Side-chain edits in a nanobody directed at a molluscan homeodomain-only protein

The target was homeodomain-only protein from Mollusca, or possibly one domain of it: MSVSNANIQAQLTPSTRLPKIKEDQERVLQSNFSSNRNPTDLDQTLIAAEAGLSEEDVKLWYQHRLACWRQQQGLPANSRSIMD

The starting binder was a nanobody of 126 residues: QVQLQESGGGLVQPGSSLRLSCAASGFFSRDGYSHWVRQAPGKGPEWVSIISYDSSVINYATSVKGRFSISRDNPSKTLYLQMNSLRPEDSAVYYCARVERLYDPSTGTVTRVIYRGQGTQVTVSS

Co-folded model of the target and the binder:
Amino acid sequence: MSVSNANIQAQLTPSTRLPKIKEDQERVLQSNFSSNRNPTDLDQTLIAAEAGLSEEDVKLWYQHRLACWRQQQGLPANSRSIMD
Amino acid sequence: QVQLQESGGGLVQPGSSLRLSCAASGFFSRDGYSHWVRQAPGKGPEWVSIISYDSSVINYATSVKGRFSISRDNPSKTLYLQMNSLRPEDSAVYYCARVERLYDPSTGTVTRVIYRGQGTQVTVSS
Repeated sequence: MSVSNANIQAQLTPSTRLPKIKEDQERVLQSNFSSNRNPTDLDQTLIAAEAGLSEEDVKLWYQHRLACWRQQQGLPANSRSIMD
Repeated sequence: QVQLQESGGGLVQPGSSLRLSCAASGFFSRDGYSHWVRQAPGKGPEWVSIISYDSSVINYATSVKGRFSISRDNPSKTLYLQMNSLRPEDSAVYYCARVERLYDPSTGTVTRVIYRGQGTQVTVSS
């Protein structure tokens, strides 16, 4: 995968550092996660606009959510790189 | 298979208005969002505006809010961007982007696909 389409590196994030998001914003993020677990930078930009969130908050949410998904699959929560 | 074609760009003076159009062909989902995105030379893409199918969700980047207006005509599958009070920093190639969620019957999954046209050039200079 090219650098222009870099995927999210999974990283568990302490609850105190996670973005504060509303229920409707959470639903947008969860729906997009179900369809695409590894959104590109362009996707993250568009998802942020759809949810009414900053791109930084979307990225942080995805890093954490992907880590949680990996744990459910029996993998280490944090990935070692974007490609992991 | 969605094809998008932007038009309406040009060279204008600061303070001018332009109306961009984006004609779509192919499948046109009622669940998807349409966006305008722009890209100036040597810069990454910048999100400009979003609209939902029924126009109930509309938003703008802070840099264009109050000057730009997004709209759509669903029967003609056309997306519009009315740009007023244009500034030199608005100069860019403008793209429409459409996000679709496609069902893959072979895997039983839904995938997110982004379609984007070739863009239309807007240049604002005195």

The site lay on target helices between Arg27 and Glu55. It combined polar residues (Ser31, Asn32, Ser35), hydrophobic ones (Val28, Leu42, Leu46, Ile47, Ala49) and acids (Asp41, Asp43, Glu50). Residues are numbered sequentially along each chain, not by an antibody scheme. All structures and effects on binding described here were predicted by computation, and none was measured.

In the starting model, binder Tyr33 and His35 of CDR1 lay against target Glu50 and Leu46 respectively, while framework Trp47 and CDR2 Ile50 met target Ala49. In CDR3, Arg101 hydrogen-bonded to target Ser31 and Ser35, and Ile114 rested on target Leu42, Asp43 and Leu46. Arg112 of the same loop formed salt bridges with target Asp43 and Glu50, hydrogen-bonded to Asn32 and touched Ile47. Each trial edited the best design so far, called the template.

In the first trial, the Arg112→Leu + Ile114→Thr variant showed essentially unchanged predicted binding. Leucine gave up both salt bridges, settling against target Ser35 and Asn36 with a main-chain hydrogen bond to Ser35. Threonine kept target Leu42 and hydrogen-bonded to Asp43, while binder Val99 took up contact with target Leu46. The gains may have offset the losses, and the template was retained.

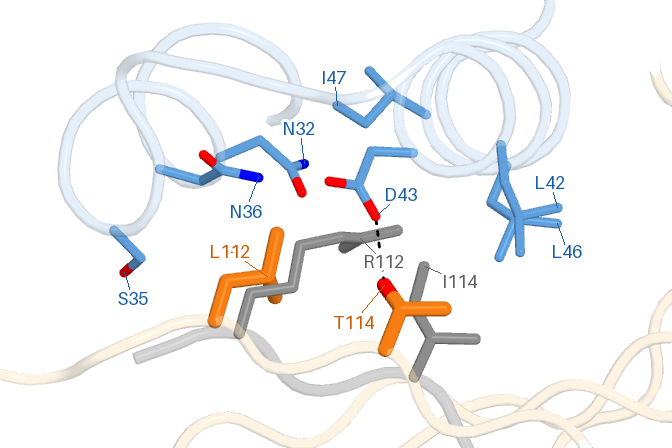
Arg112→Leu + Ile114→Thr, with old side chains gray, new ones orange and target residues, including Ser35, Leu42 and Asp43, blue. Dashes in these pictures mark polar contacts in a single prediction; only those that persist from model to model count as bonds in the text.

Relative to the template, Tyr33→Val + Arg112→Tyr made the nanobody a poorer predicted binder. The edits removed two partners of target Glu50, an aromatic ring and a positive charge. No reliable pose emerged, so the new contacts were unknown, and neither edit could be blamed alone.

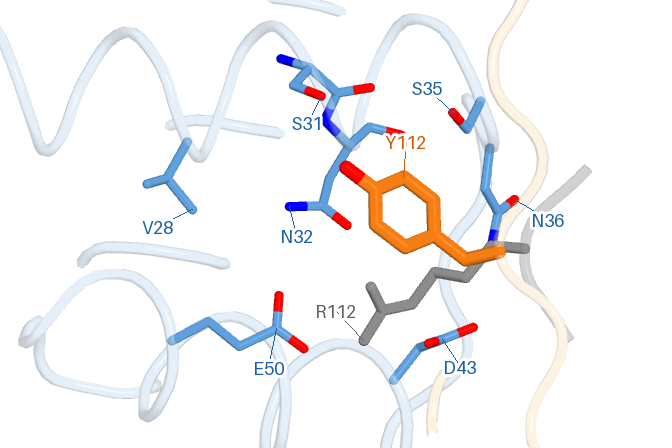
Arg112→Tyr, laid onto the earlier pose, near target Asn32, Asp43 and Glu50.

Against the template, the Arg101→Tyr + Arg112→Trp variant tied on predicted affinity. Binder position 101 exchanged its hydrogen bonds to the target serines for one to Glu50. The tryptophan covered target Val28, Asn32, Ile47 and Glu50, with a backbone hydrogen bond to Ser35, and binder His35 and Val99 also engaged target Glu50. Packing and neutral hydrogen bonds apparently stood in for the salt bridges, but the pair was not adopted.

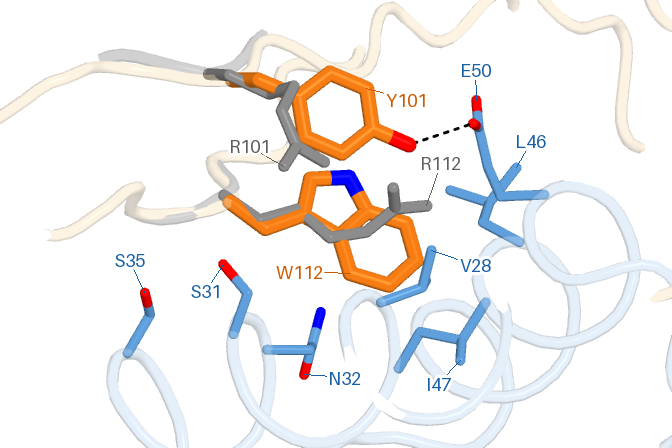
Arg101→Tyr + Arg112→Trp near target Val28, Asn32 and Glu50, with the old binder laid onto the new pose.

In the model, the Val99→Ile + Ile114→Val variant looked like a worse binder than the template. Val99 of CDR3 had only grazed target Leu46 and Glu50. It grew by one carbon while binder Ile114, which had lain on target Leu42 and Leu46, lost one. Conservative as both edits were, the complex could not be placed with confidence.

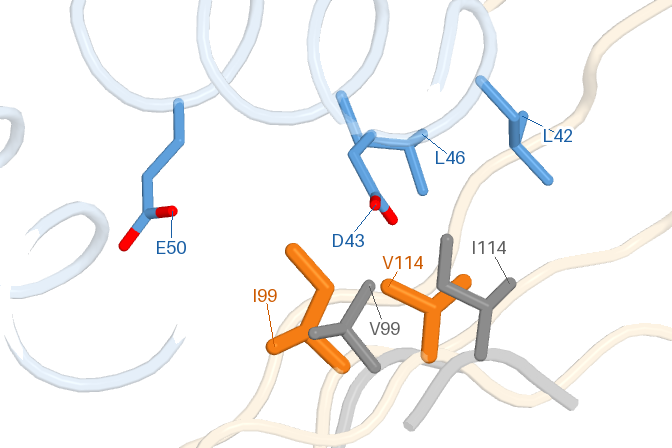
Val99→Ile + Ile114→Val near target Leu42, Asp43, Leu46 and Glu50.

With Arg101→Tyr + Arg112→Lys, predicted binding deteriorated, and no dependable pose was found. This variant differed from that of the third trial only in having lysine for tryptophan, which suggested that a positive charge at binder position 112 was not sufficient, even beside two target acids.

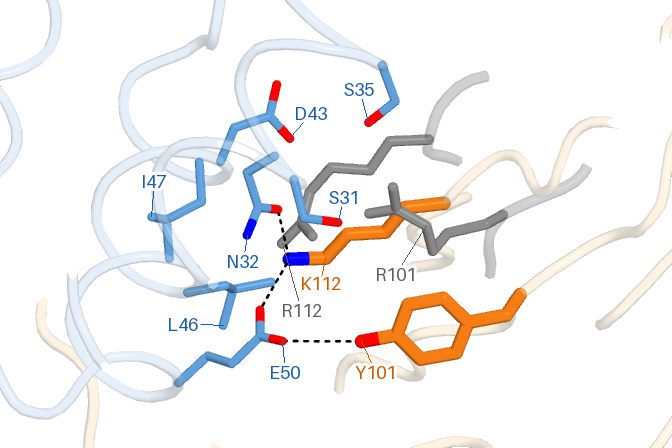
Arg101→Tyr + Arg112→Lys near target Ser31, Ser35, Asp43 and Glu50.

The Val57→Thr variant showed much the same computed binding and was not kept. This CDR2 position made no steady target contact with either side chain, consistent with its indifference to a hydroxyl in place of a methyl group.

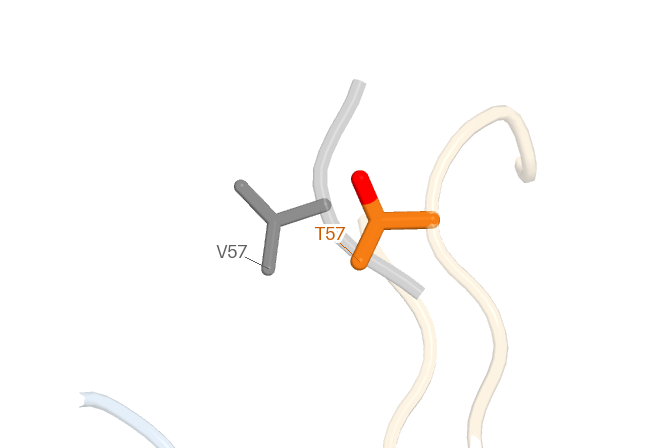
Val57→Thr, with no target residue close enough to be drawn.

Relative to the template, Val99→Tyr was predicted to make a poorer binder. The small valine had sat just within reach of target Leu46 and Glu50. A phenol ring may have been too bulky there, although the pose was too uncertain to confirm this.

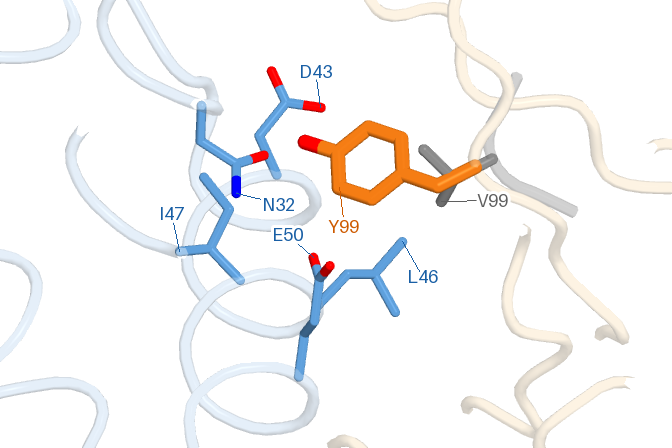
Val99→Tyr near target Leu46, Ile47 and Glu50.

The Val99→Tyr + Val110→Ser variant lost to the template on predicted affinity. Val110 of CDR3 had only brushed target Ser35, and the new contacts could not be established. Since the tyrosine was unfavorable alone, the simplest reading was that serine failed to rescue it.

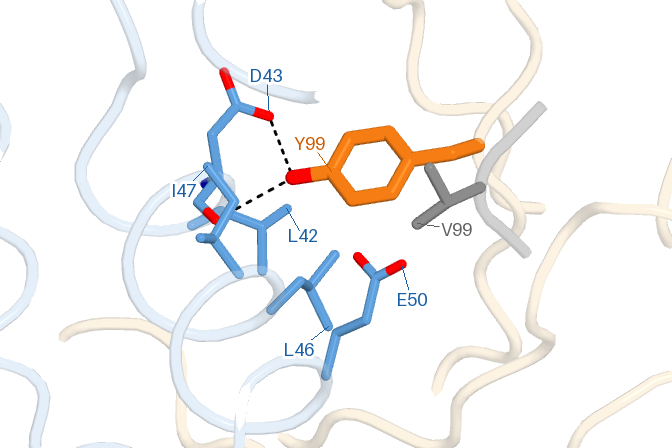
Val99→Tyr in the double variant, near target Leu42, Leu46 and Glu50.

By prediction, the Arg101→Asn + Arg112→Lys variant looked like a weaker binder than the template. Both edits removed guanidinium groups from residues that had tied CDR3 to the target's serines, Asn32 and acids, and no trustworthy arrangement took their place.

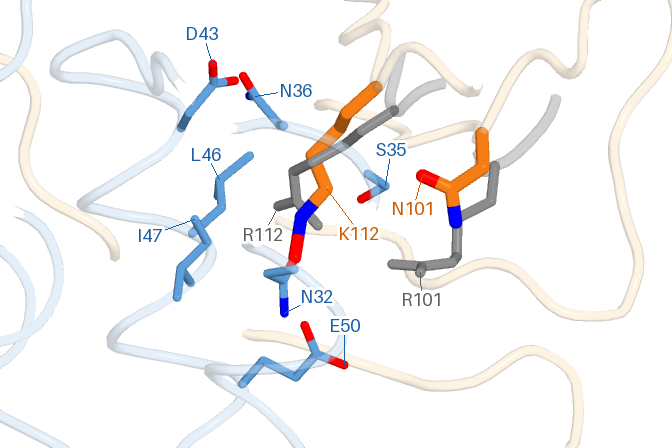
Arg101→Asn + Arg112→Lys near target Asn32, Ser35, Asp43 and Glu50.

With Arg112→Lys alone, modelled binding deteriorated and the pose was again unresolved. Lysine could therefore have accounted for both earlier losses that included it. Its single ammonium group preserved the charge but probably could not span target Asn32, Asp43 and Glu50 as arginine's broad, flat end had.

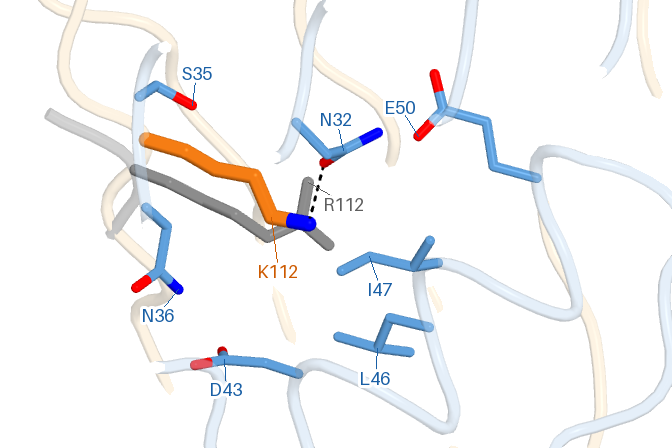
Arg112→Lys near target Asn32, Asp43 and Glu50.

The Tyr33→Arg + Arg101→Asn variant showed far better predicted binding and became the template. The edited residues' own contacts did not explain this, since Arg33 scarcely reached target Glu50 and Asn101 had no steady partner. Elsewhere, however, binder His35 gained a hydrogen bond to target Glu50, and both His35 and Val99 packed against that residue. The interface may have resettled around the acid, although neither edit could be credited separately.

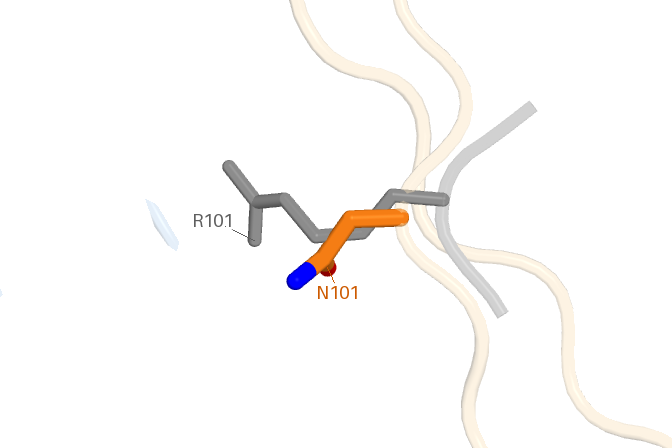
Arg101→Asn, with the old binder laid onto the new pose and no target residue close enough to be drawn.

Relative to the new template, Val113→Thr in CDR3 gave a poorer predicted binder. A marginal contact with target Ser35 disappeared, as did the packing of binder Tyr95 on target Leu42 and of binder Thr111 on target Ser34. Binder Val110 also lost a backbone hydrogen bond to target Ser31. Such scattered losses suggested that the loop had shifted.

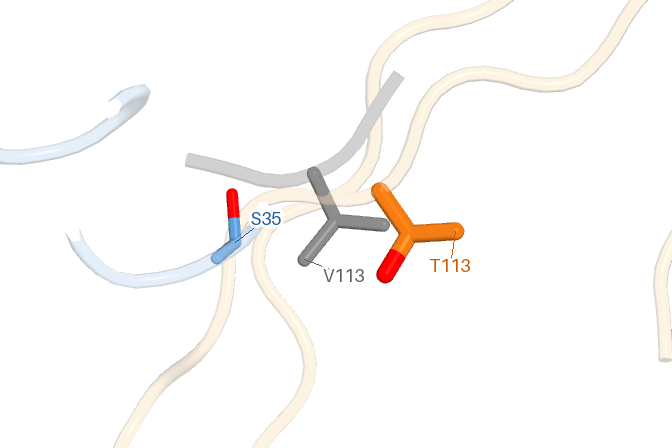
Val113→Thr beside target Ser35.

Against the template, the Val99→Asn + Arg112→His variant lost heavily on predicted affinity. Binder Val99 had been pressed against target Glu50. Binder Arg112 had by now lain along target Val28, Ser31 and Asn32, with backbone hydrogen bonds to Ser31 and Ser35 and a salt bridge to Glu50. Introducing a polar amide and a shorter, mostly neutral ring left no credible pose, and their effects could not be separated.

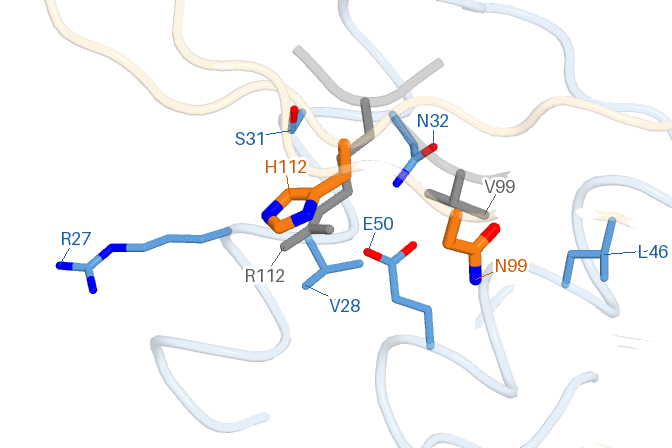
Val99→Asn + Arg112→His near target Val28, Ser31, Asn32 and Glu50.

The Leu102→Phe variant looked like a better binder in the model and was carried forward. Neither side chain at this CDR3 position touched the target consistently, so the contacts left the gain unexplained.

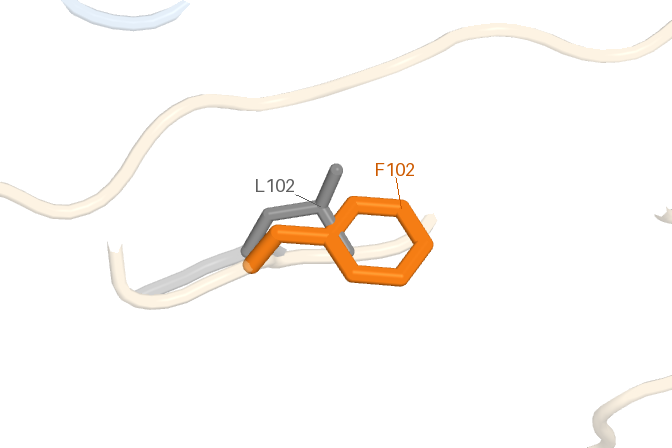
Leu102→Phe, with no target residue near enough to appear.

With Val99→Tyr + Ile114→Gln, predicted binding deteriorated sharply. The tyrosine lay against target Leu46 and Glu50 and hydrogen-bonded to the backbone of Ile47. Glutamine retained only target Leu46, whereas isoleucine had covered Asp43, Leu46 and Ile47. Added contacts at one position thus did not ensure a better design, and both the bulky ring and the lost hydrophobic packing may have contributed.

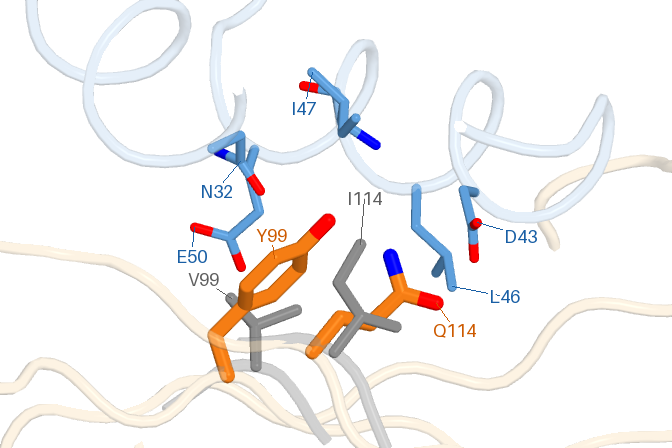
Val99→Tyr + Ile114→Gln near target Asp43, Leu46, Ile47 and Glu50.

The Asn101→Val + Thr109→Ile variant showed better computed binding and became the template. Both CDR3 positions became more hydrophobic, yet neither had a steady target contact before or after. Target Ser31 gained a hydrogen bond from binder Arg112 and lost a backbone one with binder Val110. An indirect effect on loop shape was plausible, but could not be assigned to either edit.

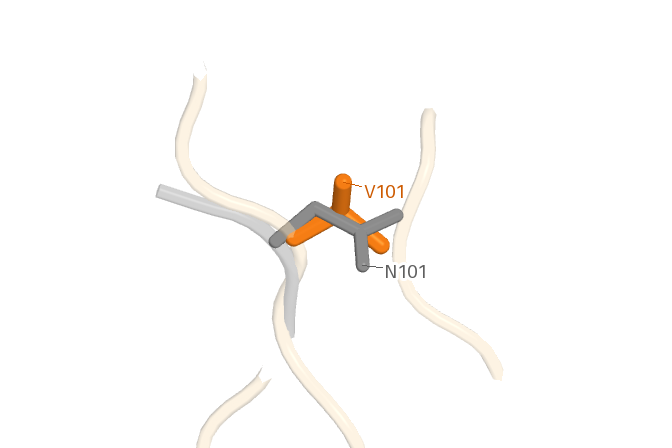
Asn101→Val, with no target residue close enough to be drawn.

Relative to this template, Arg112→Gln gave an equivalent predicted binder and was not adopted. Glutamine lost contact with target Val28 but preserved the backbone hydrogen bonds to Ser31 and Ser35 and added a hydrogen bond to Asn32. Binder Arg33 formed a salt bridge with target Glu50, and binder Val110 regained its bond to target Ser31. The template's Arg112 no longer had a salt bridge, which may explain why its charge was dispensable.

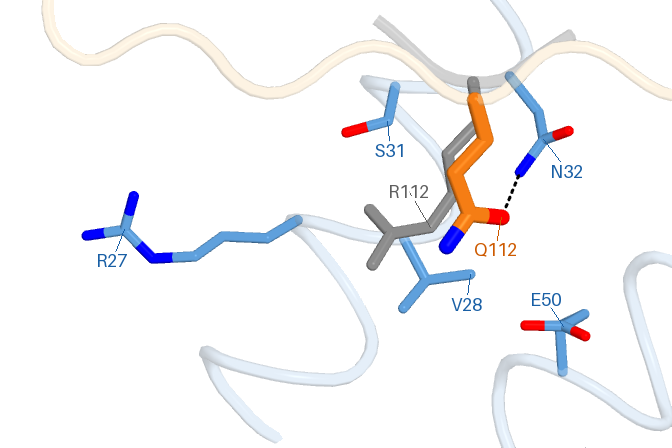
Arg112→Gln near target Val28, Ser31, Asn32 and Glu50.

Against the template, the Ile114→Ser variant lost by a wide margin on predicted affinity. Isoleucine had packed across target Asp43, Leu46 and Ile47, whereas serine only skimmed the first two, and binder Tyr95 parted from target Leu42. This single edit gave the clearest indication that the position benefited from nonpolar bulk.

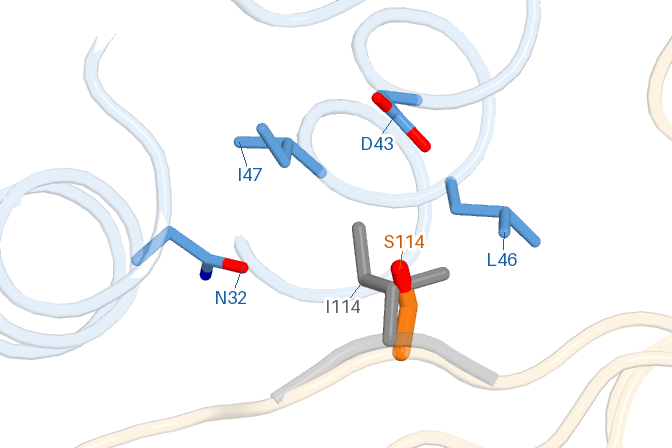
Ile114→Ser near target Asp43, Leu46 and Ile47.

In the model, the Val113→Tyr variant looked like neither a better nor a worse binder, and the template stayed. The larger ring turned a glancing contact with target Ser35 into packing, but covering this small polar residue apparently added little.

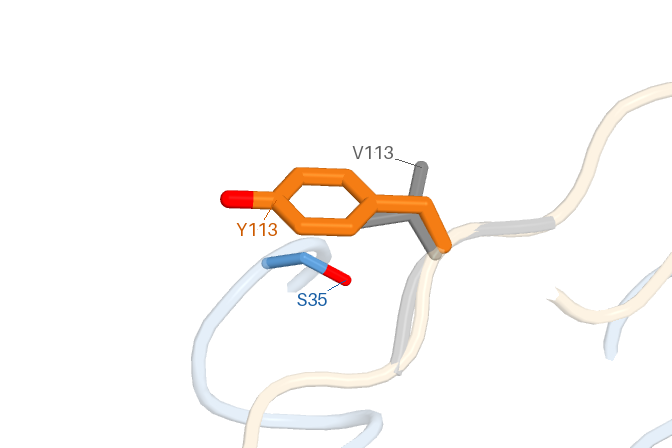
Val113→Tyr beside target Ser35.

The best design overall carried Tyr33→Arg + Arg101→Val + Leu102→Phe + Thr109→Ile. It had a confidently modelled interface and was predicted to bind far better than the starting nanobody. Its sequence was: QVQLQESGGGLVQPGSSLRLSCAASGFFSRDGRSHWVRQAPGKGPEWVSIISYDSSVINYATSVKGRFSISRDNPSKTLYLQMNSLRPEDSAVYYCARVEVFYDPSTGIVTRVIYRGQGTQVTVSS

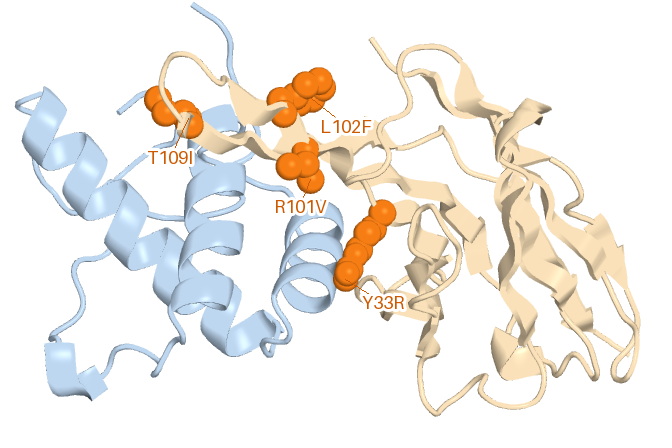
The final complex, with the target pale blue, the binder pale orange and side chains that differ from the start as orange spheres.

The predictions favored a binder that covered the target's hydrophobic helix face. Binder Val37, Pro45, Tyr95 and Arg116 met target Leu42, binder His35, Val37 and Ala97 met target Leu46, and binder Trp47 met target Ala49. These positions were never varied, so only the modelled structure supported their roles. At binder position 114, isoleucine was preferred over the small, polar serine. Threonine was tolerated in one early pair, while valine and glutamine appeared only in losing pairs.

At target Glu50, the predictions favored a hydrogen bond from binder His35 and a compact valine at position 99, where tyrosine was unfavorable and no tested replacement helped. Along target Ser31 to Ser35, they favored a residue at binder position 112 that maintained the backbone hydrogen bonds. Arginine and glutamine served equally in the final setting, whereas lysine was disfavored in the starting one. Binder position 113 accepted valine or tyrosine but fared worse with threonine. Finally, the predictions favored keeping binder Arg33 and the hydrophobic Val101, Phe102 and Ile109, which made little or no direct contact and may instead have positioned the residues that carried the interface.